# Fitting a minibinder to 4-hydroxyphenylpyruvate dioxygenase

This site on an alphaproteobacterial 4-hydroxyphenylpyruvate dioxygenase mixes oily side chains with charged residues and exposed loop backbone. An 85-residue helical binder must cover the nonpolar surface without depriving nearby polar groups of partners.

Target sequence: MMPVNAPLHHVGVIQPDEETALAMMATLGLSEAYRGYVPQFHALCIFTHAVSGSPVEFVIPDGGPLLKFNKGAGGLHHLAFEVPDLAAVAAAFEAQGLRMLEPEPVKGAGPFLCNFLTPAATRGVIVEYVQPLPADWKG

Starting binder: PPPRVSLRTLMFLLAILMMGNGIPGTPERAERELRKILEEYRARGFVVPGFENATVDEILRDPETRRLIREVAEEVRDFLEWRAR

Co-folded model of the target and the binder:
Amino acid sequence: MMPVNAPLHHVGVIQPDEETALAMMATLGLSEAYRGYVPQFHALCIFTHAVSGSPVEFVIPDGGPLLKFNKGAGGLHHLAFEVPDLAAVAAAFEAQGLRMLEPEPVKGAGPFLCNFLTPAATRGVIVEYVQPLPADWKG
Amino acid sequence: PPPRVSLRTLMFLLAILMMGNGIPGTPERAERELRKILEEYRARGFVVPGFENATVDEILRDPETRRLIREVAEEVRDFLEWRAR
């Protein structure tokens, strides 16, 4: 089965703290659209506005292994593709012998569900898939 | 209720940590890093589903955990060898 051709939803960038992330946003002319905290990754995530195309997400860990990403320097962290149905994407990858991180999609830092491929599948590149929240989602 | 983190999420984070920092892909090194991760999550009040009443040592001794450690170690080793080519 062919992989879904999916648009890029966002690019994630780790920064060591919020002040550093805000400084980079100012340098790049970006502004905050919204933020959310992801407890299992110990990370504050700030999504920026995009005039066109896909926003940059700043990922600011306060604990856990992400603090040591790139030996603590941070940097370009993940790509996220938008899909209409995460279960279908997981099934397509399973048919290729690849597994996604979560058995069922989980709430991301914004108005979407998400899941990840394991890093071994993509030579250490972290790849996320996101699905817009269903209209009846409670959470 | 206490916050939860699955063993699979911990292994994902372990792989990212080891691949990104060039930590050798051996079971011994993977176990050492996983212990640190587990200790930190426990200190922050997280529970691992299926191990709600287990100590870190009990989690690390569990056969499924042992299998996942070997799997991550091999994946990290293969990645680092490939990158060095």

Every structure and binding effect described here is a computational prediction, not a measurement. Each mutant is compared with the parent sequence, meaning the best design so far. Substitutions are always in the binder.

## Helices 2 and 4

Y41L replaces a helix 2 tyrosine that rests against target Gln40 and His42 and hydrogen-bonds to the Gln40 backbone. Introducing it sharply decreases predicted affinity. No reliable bound arrangement emerges, so new contacts cannot be read, but leucine lacks both the ring and the hydroxyl, and either could matter.

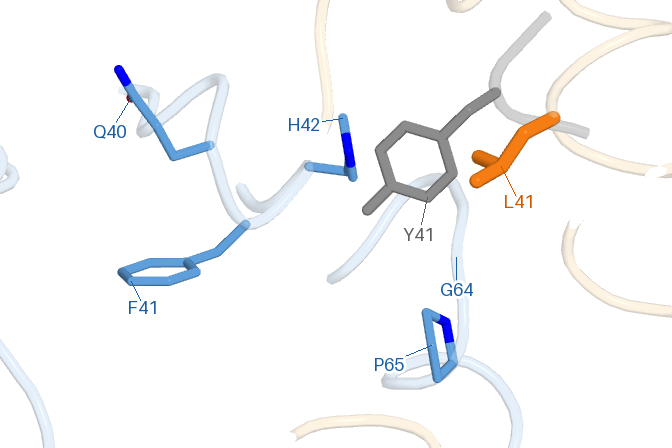
Y41L beside target Gln40, Phe41 and His42, with the old side chain gray, the new one orange and target residues blue. These views use one predicted model apiece and draw its polar contacts as dashes; some don't hold up in repeat predictions, and the text doesn't count them.

E75Y changes a helix 4 glutamate lying against target Ala120. In this variant, predicted recognition is intact. Tyrosine touches the same alanine, and a few contacts appear elsewhere without net benefit, so the parent sequence stays.

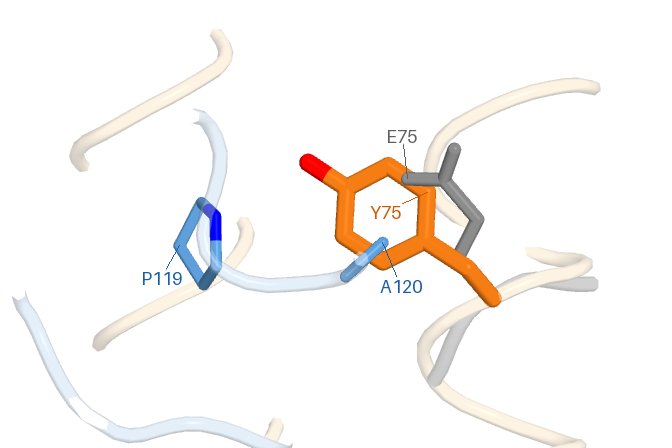
E75Y near target Pro119 and Ala120.

F79E removes a helix 4 ring that contacts target Arg123 and Gly124. The expectation is that binding is about unchanged. Glutamate gives up Gly124 but forms a salt bridge with Arg123, perhaps an even trade, and is not adopted.

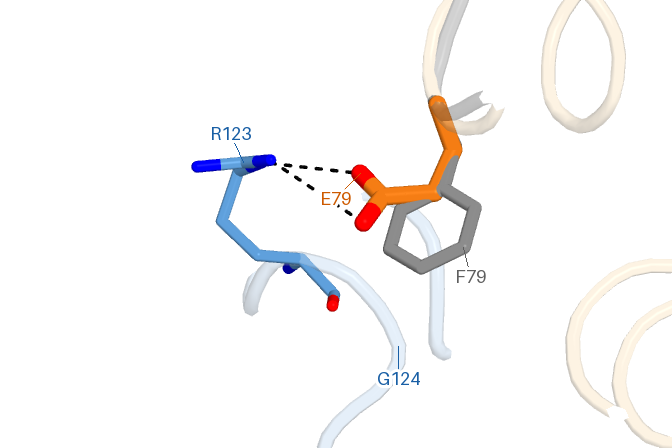
F79E beside target Arg123 and Gly124.

## Helix 1, the following loop and helix 2

R8P+G22E alters Arg8, which grazes target Leu101 from the start of helix 1, and loop residue Gly22, which has no stable target contact. Where both substitutions are made, predicted affinity climbs, and this mutant becomes the parent sequence.

Pro8 settles against target Leu101, while Glu22 forms a salt bridge with target Lys71. Binder Ser6 gains a hydrogen bond to target Glu102 and binder Phe12 reaches target Ile126, although binder Asn21 loses its bond to the Lys71 backbone. Proline is often tolerated in a helix's first turn, and both new residues suit their neighbors, but their contributions cannot be separated.

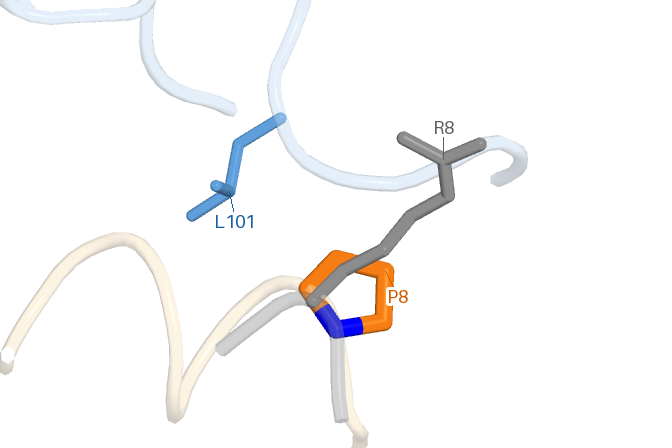
R8P beside target Leu101.

L13E+E22D changes Leu13, which nestles against target Phe41, Pro65 and Leu66, and shortens the acid paired with target Lys71. This variant is dropped, with far weaker predicted binding. Asp22 keeps the salt bridge, whereas Glu13 loses Leu66 and holds a charge against the other two nonpolar residues. The cost of stripping water from that charge is the likelier cause.

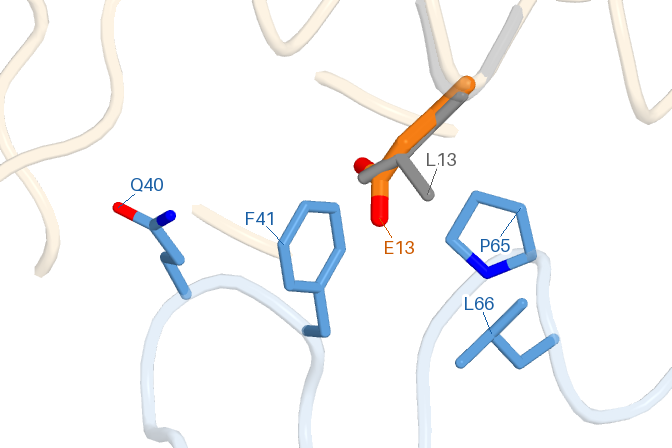
L13E among target Phe41, Pro65 and Leu66.

E22Q+E40D neutralizes the partner of target Lys71 and shortens Glu40, which hydrogen-bonds from helix 2 to the backbone of target Gly64. Introducing the pair greatly decreases computed affinity. Asp40 retains its bond and binder Asn21 regains the Lys71 backbone, but Gln22 finds no lasting contact. The missing salt bridge is the natural suspect, though aspartate also favors helices less than glutamate does.

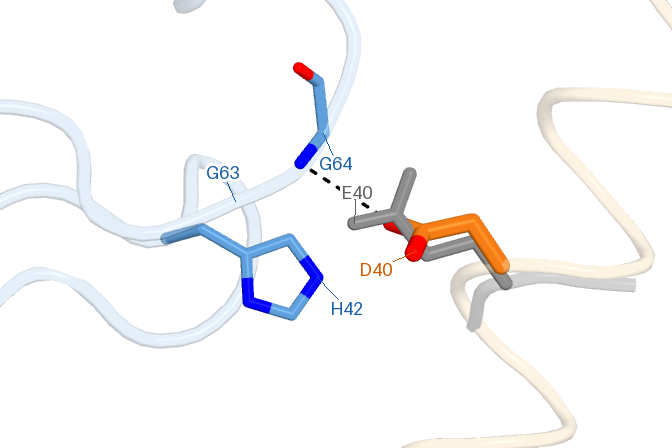
E40D near target His42, Gly63 and Gly64.

L13R+F46M replaces the leucine facing target Phe41, Pro65 and Leu66, along with a loop phenylalanine resting on target Pro39 and His42. In this variant, predicted recognition is much poorer, and the complex is too uncertain to interpret. Both charges tried at position 13 accompany large losses, suggesting a need for a nonpolar residue, although neither is tested alone.

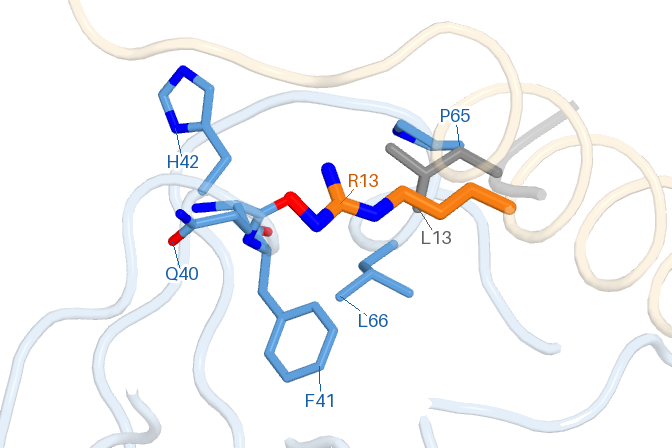
L13R near target Phe41, Pro65 and Leu66.

M19L changes a helix 1 methionine that, in this parent sequence, only brushes target Pro119 and Gly124. The prediction is that it weakens binding. Leu19 makes no persistent contact, perhaps because its shorter, branched side chain cannot reach as methionine does.

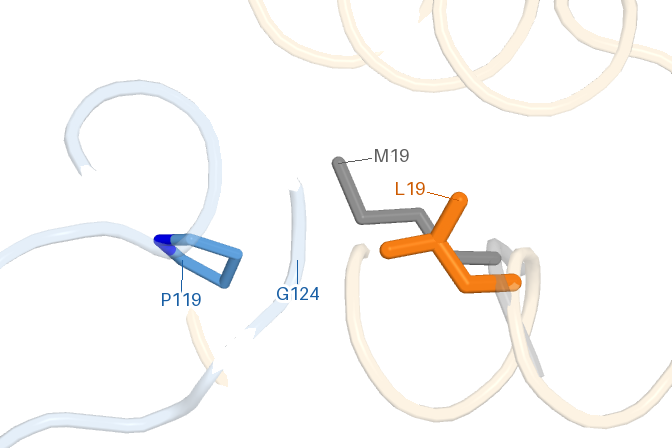
M19L near target Pro119 and Gly124.

P8I+R44T replaces the proline on target Leu101 and Arg44 of helix 2. That arginine leans on target His42 and grips target Asp62 through a salt bridge and a backbone hydrogen bond. Where these substitutions are made, predicted affinity falls steeply. Ile8 still meets Leu101 and Thr44 still meets His42, but both links to Asp62 vanish. Their loss probably dominates, though removing proline may contribute.

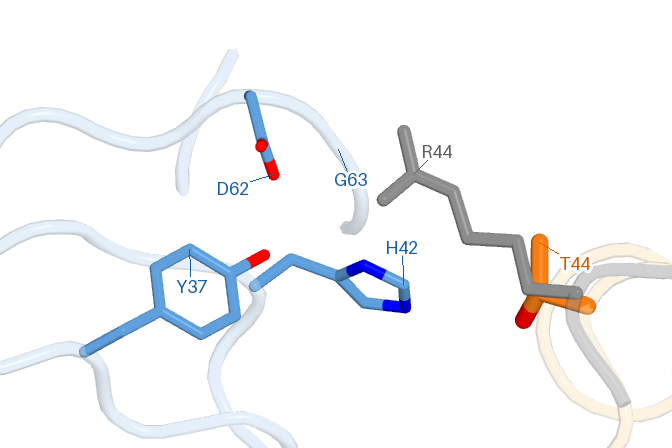
R44T near target Tyr37, His42 and Asp62.

E40T revisits the glutamate bonded to the backbone of target Gly64. This variant brings no clear predicted gain or loss and is set aside. Thr40 only skims target His42 and Gly64, so the bond appears dispensable. That strengthens the suspicion that E22Q harms the earlier E22Q+E40D mutant.

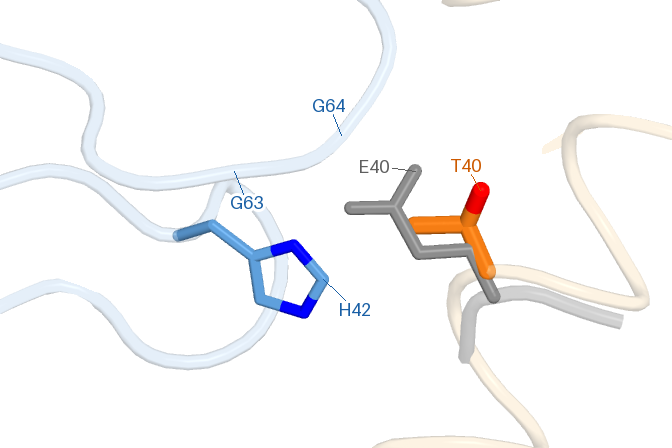
E40T near target His42 and Gly64.

## The far end of helix 1 and its neighbors

L17V shortens a helix 1 leucine lying against target Lys68. Introducing it greatly decreases predicted affinity, even though a salt bridge appears between binder Glu71 and target Arg99. Val17 touches target Pro65 instead of Lys68. Leucine may be needed to reach the lysine's hydrocarbon stem, and valine, branched next to the backbone, is also a poorer helix former.

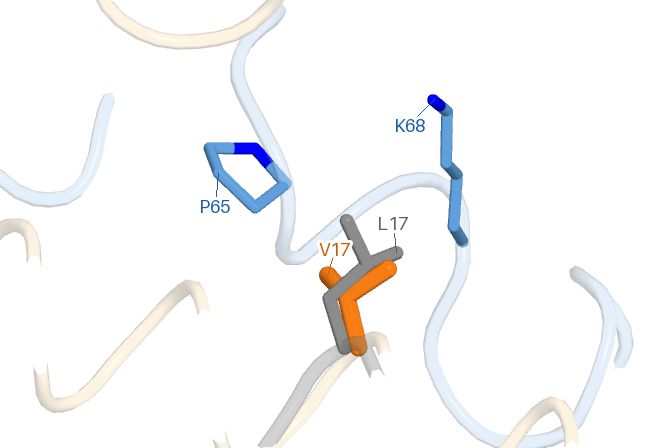
L17V near target Pro65 and Lys68.

L17V+F79D combines the same change opposite target Lys68 with replacement of the ring on target Arg123 and Gly124. In this variant, predicted recognition is far poorer. Val17 again shifts to target Pro65, and Asp79 scarcely reaches either former partner. Since L17V alone causes a large loss, little can be concluded about aspartate.

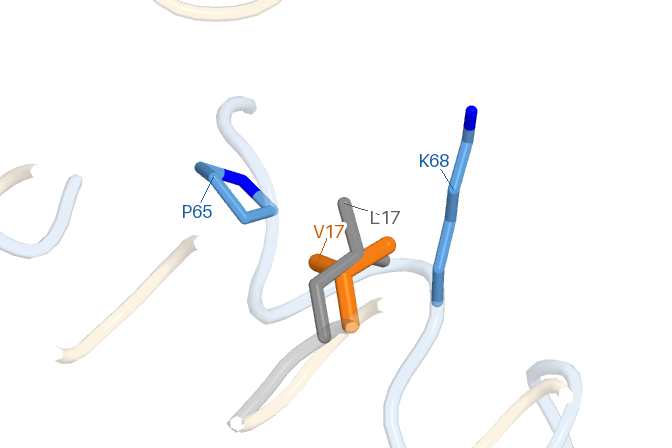
L17V, from the double mutant, near target Pro65 and Lys68.

A15F+I16T alters two helix 1 residues: Ala15, which hardly reaches target Pro119, and Ile16, which contacts target Phe69 and Ile126. The expectation is that the pair strengthens binding, and both substitutions enter the parent sequence.

Phe15 now rests on target Pro119, Thr16 keeps Ile126 but lets go of Phe69, and binder Met19 settles onto target Gly124. Aromatic rings pair well with proline, which may explain the gain, though neither substitution is tested separately.

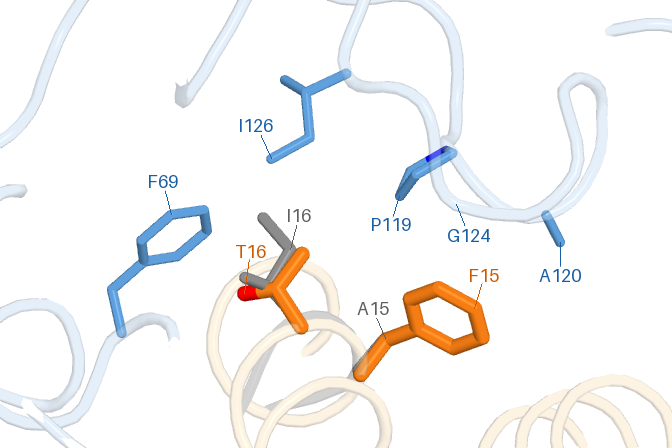
A15F+I16T near target Phe69, Pro119 and Ile126.

M19R+R44H replaces the methionine on target Gly124 and the arginine that engages target His42 and Asp62. Where both are made, predicted affinity declines. Arg19 hydrogen-bonds to the Gly124 backbone, but His44 retains only His42. As with threonine, a shorter residue at position 44 loses Asp62, a plausible cause of both declines, although Arg19 could share the responsibility here.

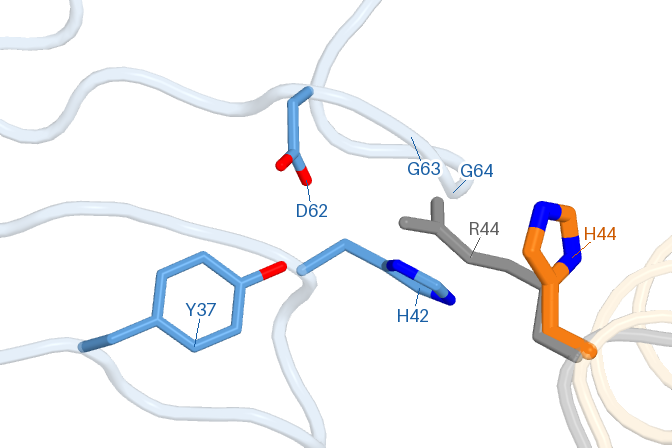
R44H near target His42 and Asp62.

G20S adds a side chain to a helix 1 glycine that just grazes target Lys71. This variant is a keeper, with stronger predicted binding, and becomes the parent sequence.

Ser20 touches target Phe69 and hydrogen-bonds to the backbone of target Asn70. Nearby, binder Asn21 recovers its bond to the Lys71 backbone, binder Phe15 extends to target Gly124, and binder Thr16 moves from target Ile126 to Phe69. A small hydroxyl-bearing side chain probably fills the gap while satisfying an exposed backbone group.

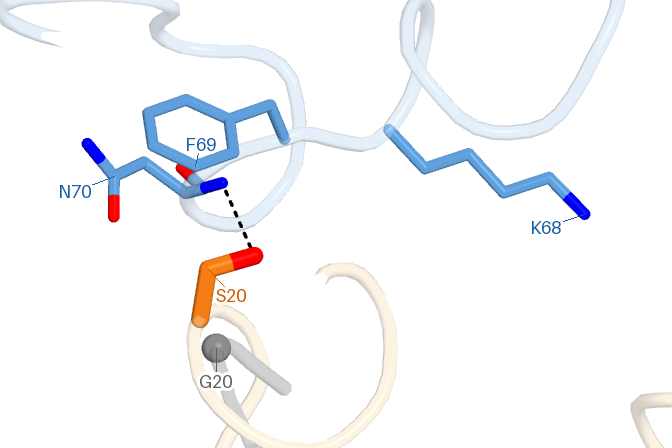
G20S beside target Lys68, Phe69 and Asn70.

## Helix 4 and the target's arginine loop

F79Y adds a hydroxyl to the ring lying on target Arg123 and Gly124. Introducing it leaves predicted affinity essentially unchanged. Tyrosine keeps both contacts and adds no hydrogen bond to the target, so phenylalanine stays.

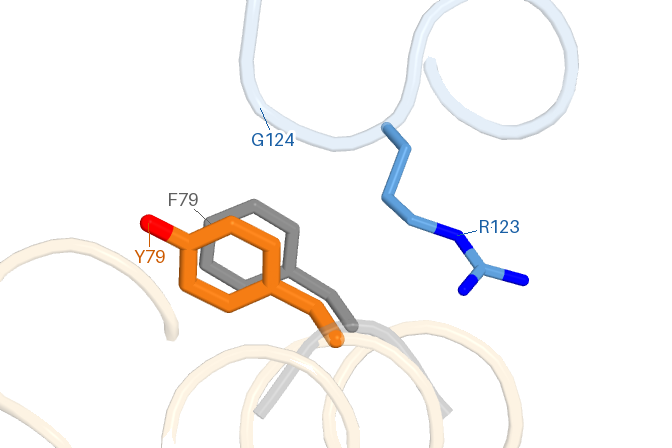
F79Y beside target Arg123 and Gly124.

## The whole interface

The best design carries R8P+A15F+I16T+G20S+G22E. It is predicted to bind far better than the starting binder, with a confidently modelled interface.

Final binder: PPPRVSLPTLMFLLFTLMMSNEIPGTPERAERELRKILEEYRARGFVVPGFENATVDEILRDPETRRLIREVAEEVRDFLEWRAR

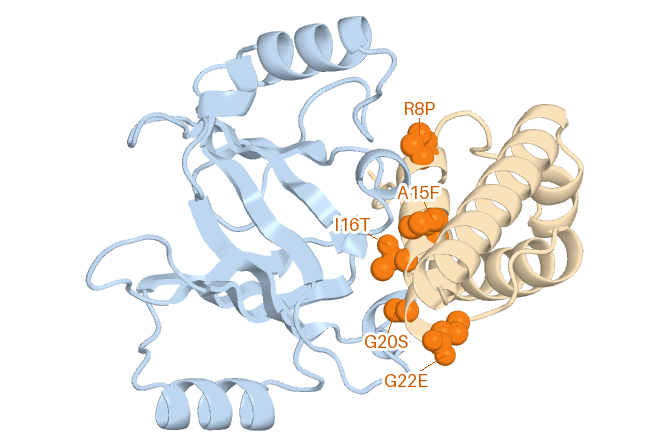
The final complex, with the target pale blue, the binder pale orange and side chains that differ from the start as orange spheres.

The predictions favor a largely nonpolar helix 1 face. Binder Phe12 and Leu13 cover the patch around target Phe41, Phe15 rests on target Pro119, Leu17 reaches target Lys68, and Met19 lies on target Gly124. Binder Pro8 and Thr16 suit this face, though each arrives with another substitution.

Around it, the predictions favor specific polar partners: serine at binder position 20 for the target Asn70 backbone, an acid at 22 for target Lys71, tyrosine at 41 for target Gln40 and His42, and arginine at 44 for target Asp62. Binder positions 40, 75 and 79 tolerate some variation without predicted benefit.

The clearest changes to avoid, each predicted to weaken binding alone, are Y41L, L17V and M19L. Double mutants also argue against a charge at position 13, a neutral residue at 22 and a shorter side chain at 44.